A tyrosine sits partway along a beta strand of this target, a CarD family transcriptional regulator from Pygmaiobacter massiliensis, and a 73-residue minibinder lays a strand of its own alongside it. All structures here are computed, and every verdict on binding comes from a prediction rather than a measurement.

The target: MFAIGDSFIYGENGICTLVDIQRKTLAKEPRVYYVLAPAFTANSLVYVPTDSPRLAEKIRPLLTPEEIYALIDGMPAVDTLWVEPEAARQDLYRHALTDGDRAPLIGMIKAIFAHQQQLKADGRKPRISDERFLKEAEKLLYDEFAYVLKIKQEDVLPLILERLGIEDNKASKKAVGDYI

The starting binder: MRKRRRSALGALISDPAFMDFLIRLIDDRRGGGVYYIDYDGYEYEVFLSVTEDDDELTIHIRFRRRRRRRRRR

A model of the two together, with the target as the first chain:
């Protein structure tokens, strides 16, 4: 049960706010729709039938600030999610993005970042698909942190590094992957 | 300034008349895609996405430009 003004994660659309409930007829089918506004995509709306089975599948409540800080504190211990065969890895990452569970997203970010640093050391280029997955996982996770903690998206990584005790009094000397 | 321009576009999406016009256009064409529409003297780029079940509709609108003067009346 949702009220106008409620915010939640809605699948790959990320954080959305319920801004209206409208009766509309599309393709000769009159239905009642939830109208969702993505928090970080301006001038965008998502119309979802109020009786859609996708609602229960896609809606996730937002974390509390306390849960976010606990998640950050636990990041170093999260297992990396790397699988050598590319096709299996892509399936794993699509599943993690669709589910939206935060520990698997952290595991994706750590795995892809570590692998890309190794490729760079070897003079090789990263796969485009892995770069896309990294950006998608970071966006989904960091957008939630920014929204709930009421900070800018660009300030999320600095906050994570500060919380984990990474050199804040001088320029960071370590790659991001060393700390996540 | 630029903030006002973004506010005007947000207000347009909230305008029931504009949304009714857009929905009629979508029903006539049926399906997702990119549309270029003229509305109230401006040209807009409208991105539509429809899920597998045709149940969920995503609408994203970008301002393109003010139309140049037209021939004829």
């Amino acid at each position: 049960m949702f009220a106008i003004g409620d915010s939640f994660i809605y699948g790959e659309n990320g954080i959305c706010t319920l801004v209206d409930i409208q009766r509309k007829t599309l393709a000769k089918e009159p239905r009642v729709y939830y109208v969702l506004a993505p928090a970080f995509t301006a001038n965008s709306l998502v119309y979802v039938p109020t009786d859609s089975p996708r609602l229960a599948e896609k809606i996730r409540p937002l974390l509390t600030p306390e849960e976010i800080y606990a998640l950050i504190d636990g990041m170093p211990a999260v297992d990396t999610l790397w699988v050598e065969p590319e096709a299996a890895r892509q399936d794993l990452y699509r599943h993690a993005l669709t589910d939206g569970d935060r520990a698997p997203l952290i595991g994706m970010i750590k795995a892809i970042f570590a692998h890309q640093q190794q490729l760079k050391a070897d003079g090789r280029k990263p796969r485009i698909s892995d770069e896309r997955f990294l950006k998608e996982a970071e966006k989904l996770l960091y957008d939630e942190f920014a929204y709930v903690l009421k900070i800018k998206q660009e300030d999320v990584l600095p906050l994570i590094l500060e919380r984990l005790g990474i050199e804040d009094n001088k320029a960071s000397k370590k790659a991001v992957g060393d700390y996540i | 300034m630029r903030k006002r321009r973004r506010s005007a576009l947000g207000a347009l999406i909230s305008d029931p008349a504009f949304m009714d016009f857009l929905i009629r256009l979508i029903d006539d064409r049926r399906g997702g895609g990119v549309y270029y529409i003229d509305y109230d003297g401006y040209e807009y780029e409208v991105f539509l996405s429809v899920t597998e079940d045709d149940d969920e509709l995503t609408i994203h609108i970008r301002f393109r430009r003010r139309r140049r003067r037209r021939r004829r009346r």

The binder's third strand pairs with the target's N43, L45 and Y47, while two helices rest nearby and acidic side chains meet the target's R31, R54 and K58. Each variant makes its swaps in the reference, the best binder so far.

## Variant 1: I59→N and H60→T

Predicted binding after I59→N and H60→T deteriorates sharply. In the reference, binder I59 lies against target Y47 and H60 hydrogen-bonds to the backbone of target A42. The variant has no reliable placement, perhaps because asparagine is too polar beside the tyrosine ring.

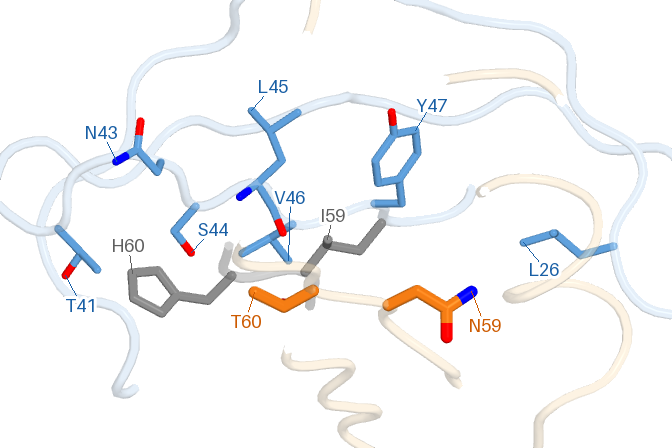
I59→N and H60→T, overlaid on the earlier pose near target S44, L45 and Y47, with old side chains gray, new ones orange and target residues blue. Only one of the repeated predictions is pictured each time, with dashes for its possible hydrogen bonds; only those that persist from model to model count as bonds in the text.

## Variant 2: R5→G and I61→M

As for R5→G and I61→M, the binder is predicted to bind better. Position 5 makes no lasting contact either way. Binder M61 keeps the backbone bond to target N43 and adds contact with N43, S44 and L45 as the pose shifts, suggesting that a flexible, unbranched chain fits here. This becomes the reference.

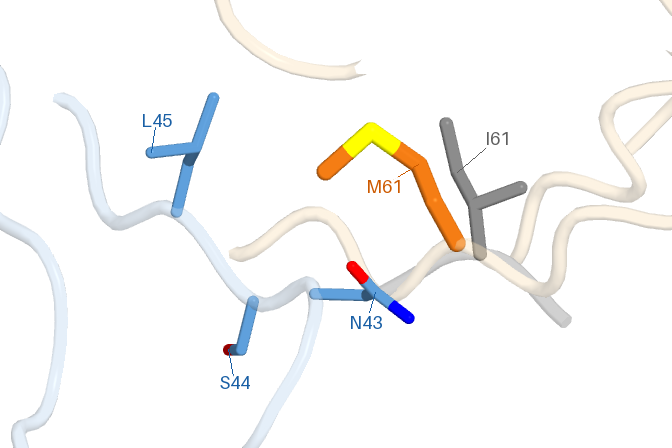
I61→M beside target N43, S44 and L45.

## Variant 3: E56→V and M61→F

The E56→V, M61→F variant loses predicted affinity. Binder F61 retains methionine's contacts, but V56 trades a hydrogen bond to target Y10 and a salt bridge to K58 for contact with V48. The missing carboxylate is the likelier cause.

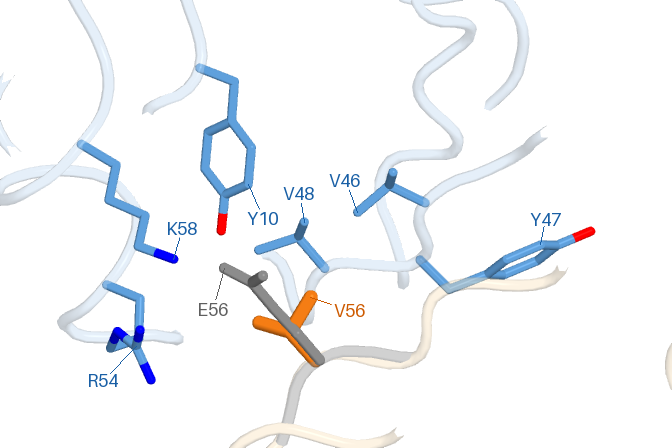
E56→V among target Y10, V48 and K58.

## Variant 4: D55→F and I59→K

Once D55→F and I59→K are introduced, the modelled interaction weakens greatly. No convincing pose remains. Phenylalanine cannot replace the salt bridge from the binder's loop to target R31, and lysine brings charge to the nonpolar contact with target Y47. Either could be responsible.

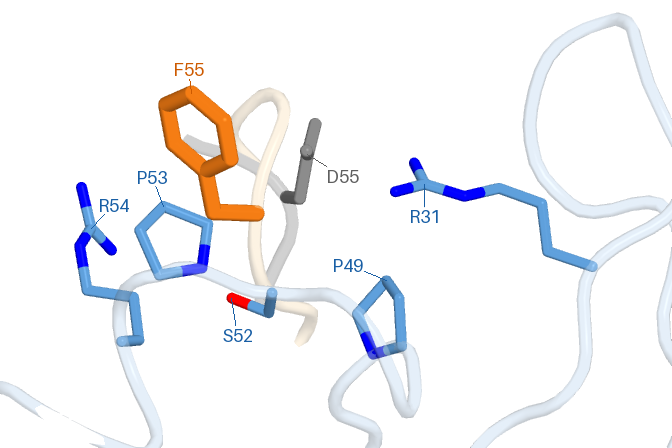
D55→F near target R31 and P49.

## Variant 5: L9→V and D27→R

Predicted binding after L9→V and D27→R improves. In the binder's first helix, L9 only grazes target L45, whereas V9 settles against both N43 and L45. Position 27, in the second helix, has no steady partner before or after. Valine's fit may explain the gain, and both swaps carry forward.

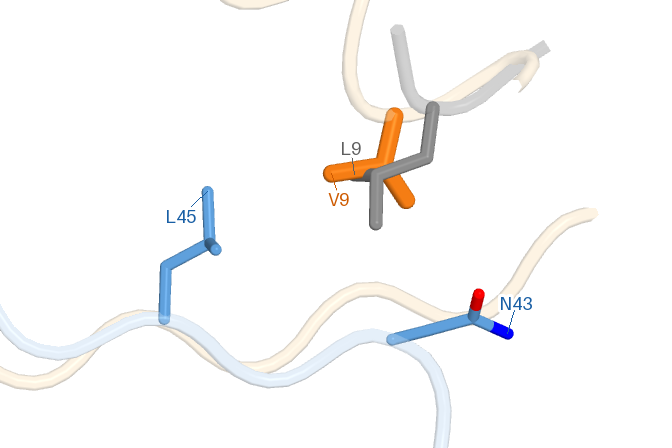
L9→V beside target N43 and L45.

## Variant 6: M19→A and M61→T

With M19→A and M61→T, the binder is expected to bind far worse. Alanine in the second helix loses target Y47 and hardly reaches K24, while threonine keeps only the backbone bond to target N43. Both side chains seem too short to cover the surface the methionines did.

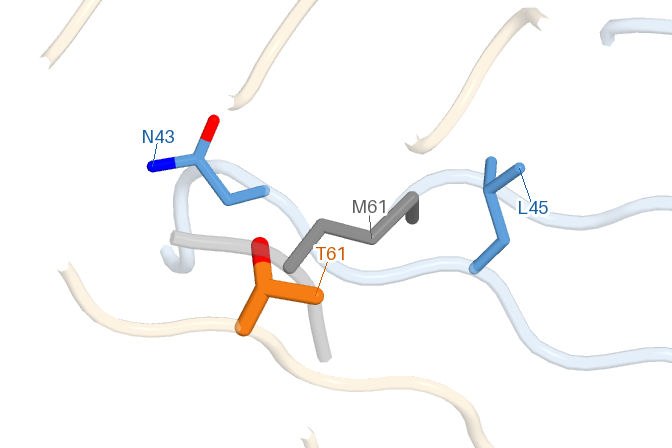
M61→T beside target N43 and L45.

## Variant 7: I13→A and L57→F

The I13→A, L57→F variant roughly keeps its predicted affinity. Binder position 13 touches the target only lightly either way. F57 preserves the backbone bond to target Y47 and reaches L26 and Y33, but other contacts with target P49 and V46 lapse, perhaps offsetting that. The reference stands.

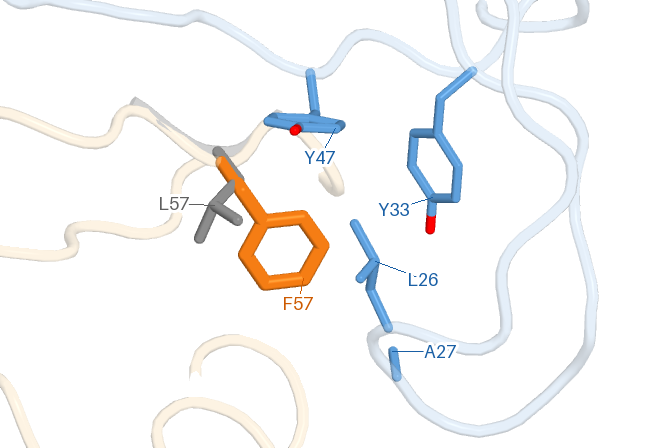
L57→F near target L26, Y33 and Y47.

## Variant 8: V9→G and L57→A

Once V9→G and L57→A are in place, the predicted interaction weakens dramatically. Binder A57 still bonds to the backbone of target Y47, but G9 loses L45 and only brushes N43, and binder M61 loses its side-chain contact with both. Trimming these side chains probably hollows out the interface, and glycine may also loosen the helix.

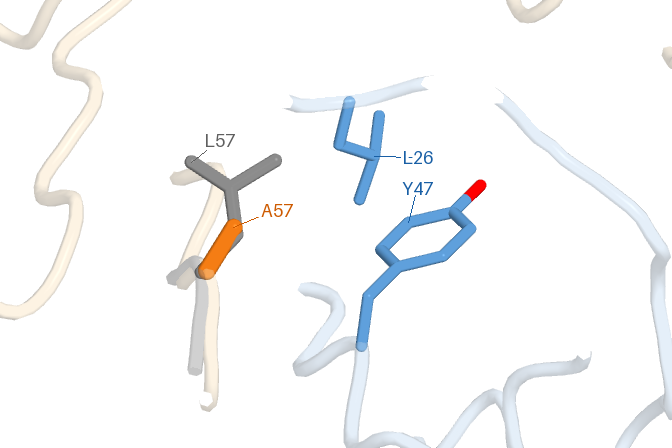
L57→A near target L26 and Y47.

## Variant 9: M19→L and I59→R

Computed binding after M19→L and I59→R deteriorates severely, with no dependable pose. Binder M19 and I59 both rest against target Y47 in the reference. Leucine is a mild change, so suspicion falls on the long, charged arginine.

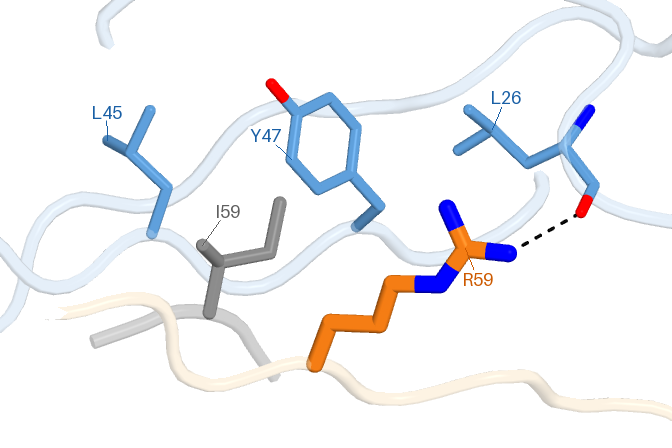
I59→R near target L26, L45 and Y47.

## Variant 10: D53→M and E56→Q

As for D53→M and E56→Q, the binder ends up with far worse predicted binding. M53, in the binder's second strand, loses its hold on target R54. Q56 still hydrogen-bonds to target Y10 but forms no salt bridges with R54 or K58, suggesting that this basic patch favors charge as well as polarity.

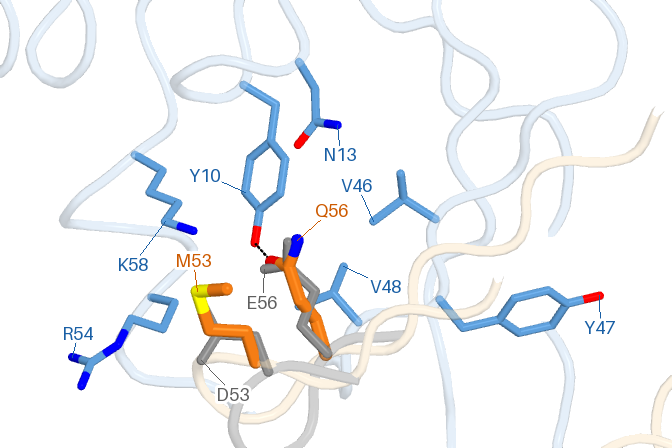
D53→M and E56→Q near target Y10, R54 and K58.

## Variant 11: V9→T and T58→A

The V9→T, T58→A variant loses modelled affinity. Binder A58 gains contact with target V46, but T9 loses L45 and only skims N43. Threonine is about valine's size, so its hydroxyl may be what suits this spot poorly.

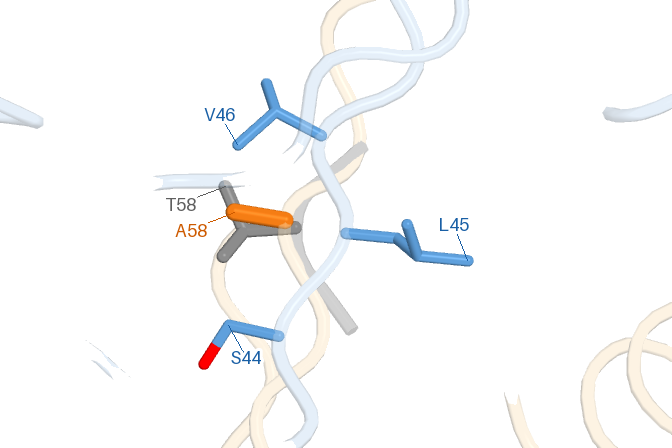
T58→A beside target S44, L45 and V46.

## Variant 12: M19→Q and M61→I

Once M19→Q and M61→I are introduced, the predicted interaction weakens. Binder Q19 exchanges nonpolar contact with target K24 and Y47 for hydrogen bonds to Q22 and Y47 and contact with L45. I61 keeps just its backbone bond to target N43. The new polar bonds apparently do not repay the lost packing.

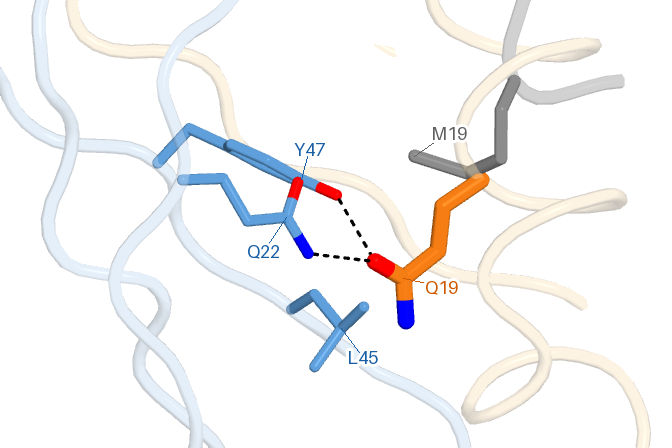
M19→Q near target Q22, L45 and Y47, with the old binder overlaid on the new pose.

## Variant 13: V34→I and I59→V

Predicted binding after V34→I and I59→V improves. Position 34, in the binder's first strand, makes no steady target contact, and V59 meets target L45 and Y47 as isoleucine did. The gains lie elsewhere: binder I13, P16 and M19 pick up target D20, K24 and Q22, respectively. The smaller valine may let the helices settle closer. This is the new reference.

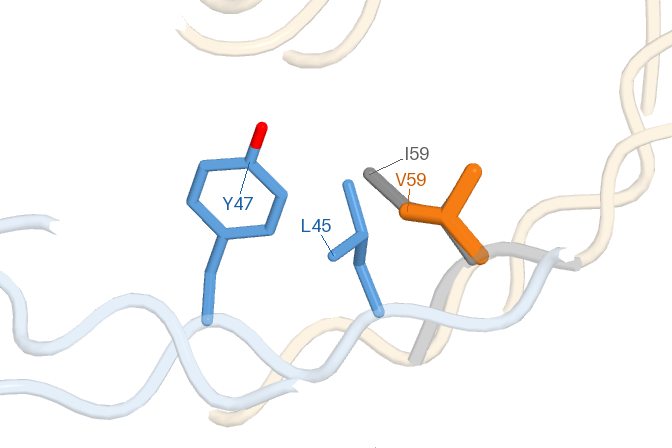
I59→V beside target L45 and Y47.

## Variant 14: M19→F and Y35→F

With M19→F and Y35→F, the binder is predicted to bind about as well as before. Binder F19 keeps target K24, Y33 and Y47 but not Q22, and position 35 stays off the interface. A ring seems an adequate substitute for methionine, though the reference is unchanged.

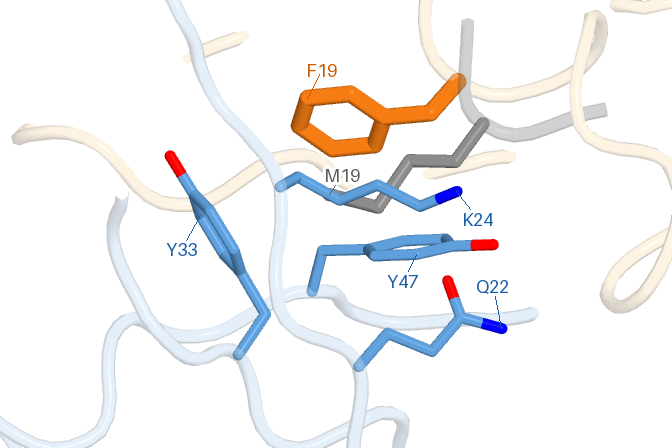
M19→F among target Q22, K24, Y33 and Y47.

## Variant 15: I13→K and E56→W

The I13→K, E56→W variant suffers a large drop in predicted affinity and has no trustworthy pose. Lysine puts charge where the binder's first helix meets target L45, while bulky tryptophan removes the carboxylate serving target Y10 and K58. Their effects cannot be separated.

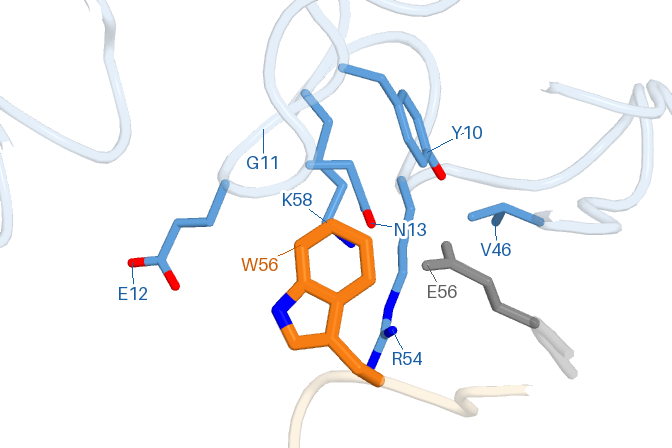
E56→W near target Y10, R54 and K58, overlaid on the earlier pose.

## Variant 16: D53→Q and D54→L

Once D53→Q and D54→L are made, the modelled interaction persists essentially unaltered. Both binder salt bridges from these positions to target R54 disappear, although L54 still leans against that arginine. They appear dispensable, which points toward E56→Q as the costlier swap in variant 10. The reference stays.

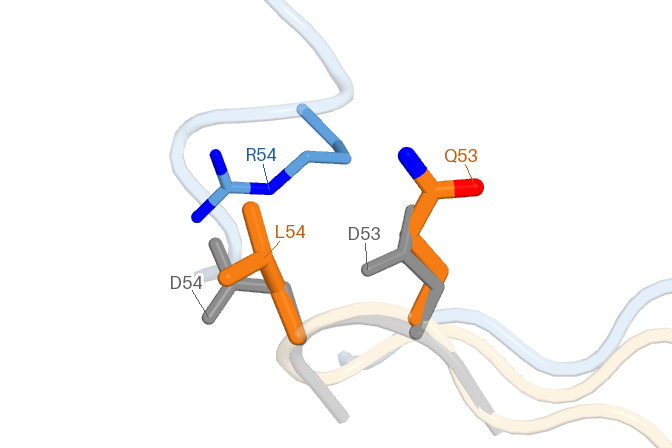
D53→Q and D54→L beside target R54.

## Variant 17: R27→L and D53→E

Predicted binding after R27→L and D53→E deteriorates steeply. Binder L27 gains firmer contact with target L26, and E53 lets go of target R54. The pose shifts, and the binder's first helix loses contacts with target D20, Q22 and L45. The local changes do not readily explain so large a decline.

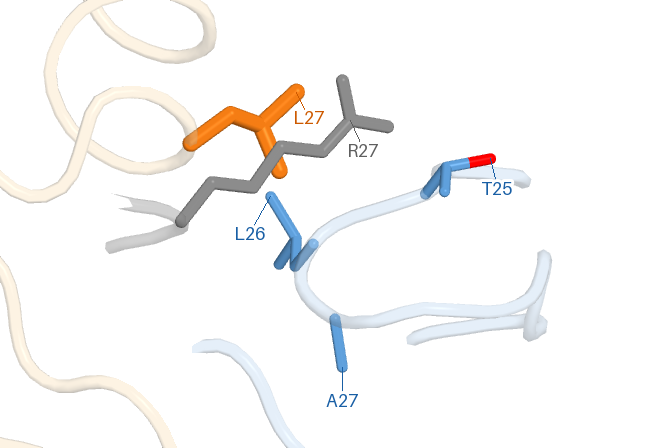
R27→L near target T25, L26 and A27, with the old binder overlaid on the new pose.

## Variant 18: R27→I and L57→S

As for R27→I and L57→S, the binder is expected to bind far worse, and no credible pose emerges. Binder R27 only grazes target T25, L26 and A27 in the reference, while L57 lies against Y47. Small, polar serine probably cannot fill that space, although replacing arginine may also contribute.

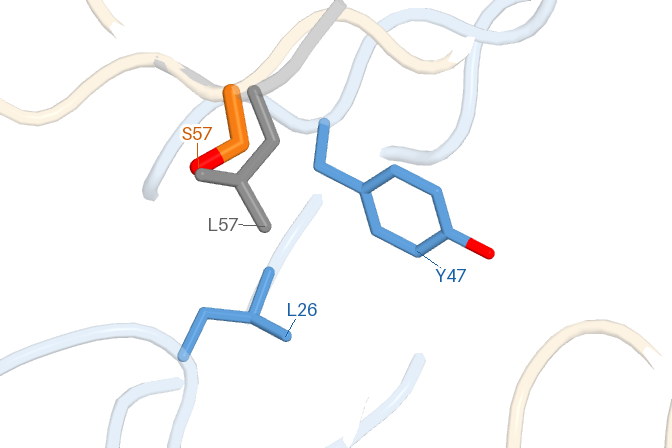
L57→S near target L26 and Y47.

## What this target wants

The best design is variant 13, which carries R5→G, L9→V, D27→R, V34→I, I59→V and I61→M and is predicted to bind far better than the starting binder.

Its sequence: MRKRGRSAVGALISDPAFMDFLIRLIRDRRGGGIYYIDYDGYEYEVFLSVTEDDDELTVHMRFRRRRRRRRRR

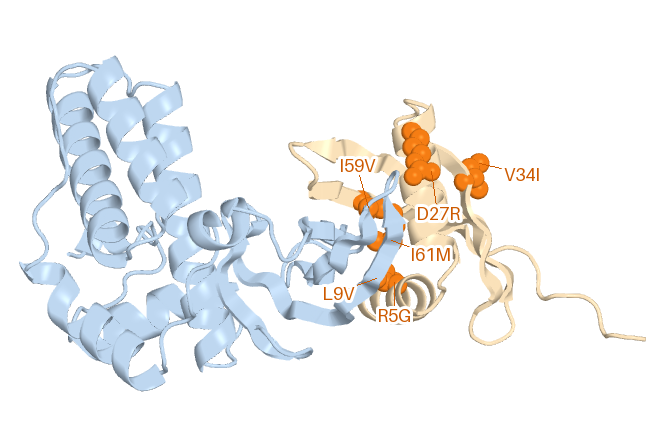
The final complex, with the target pale blue, the binder pale orange and side chains that differ from the start as orange spheres.

The predictions favor a strand whose positions 57, 59 and 61 pair with the backbone of target Y47, L45 and N43 and carry nonpolar side chains: leucine or phenylalanine at 57, compact valine at 59 and flexible methionine at 61. From the binder's helices, they favor valine at 9 against target N43 and L45, and methionine or phenylalanine at 19 against target Y47 and K24.

Among the binder's acids, the predictions most clearly support E56, facing target Y10 and K58. D55, facing target R31, may also be worth keeping, whereas D53 and D54 can be replaced together.

Because swaps come in pairs, the cautions are inferences. The predictions argue against polar or charged side chains at binder position 59, very small ones at 9, 19 and 57, short branched ones at 61, and losing the charge at 56. Both variants with a hydrophobic residue at 27 also fare poorly.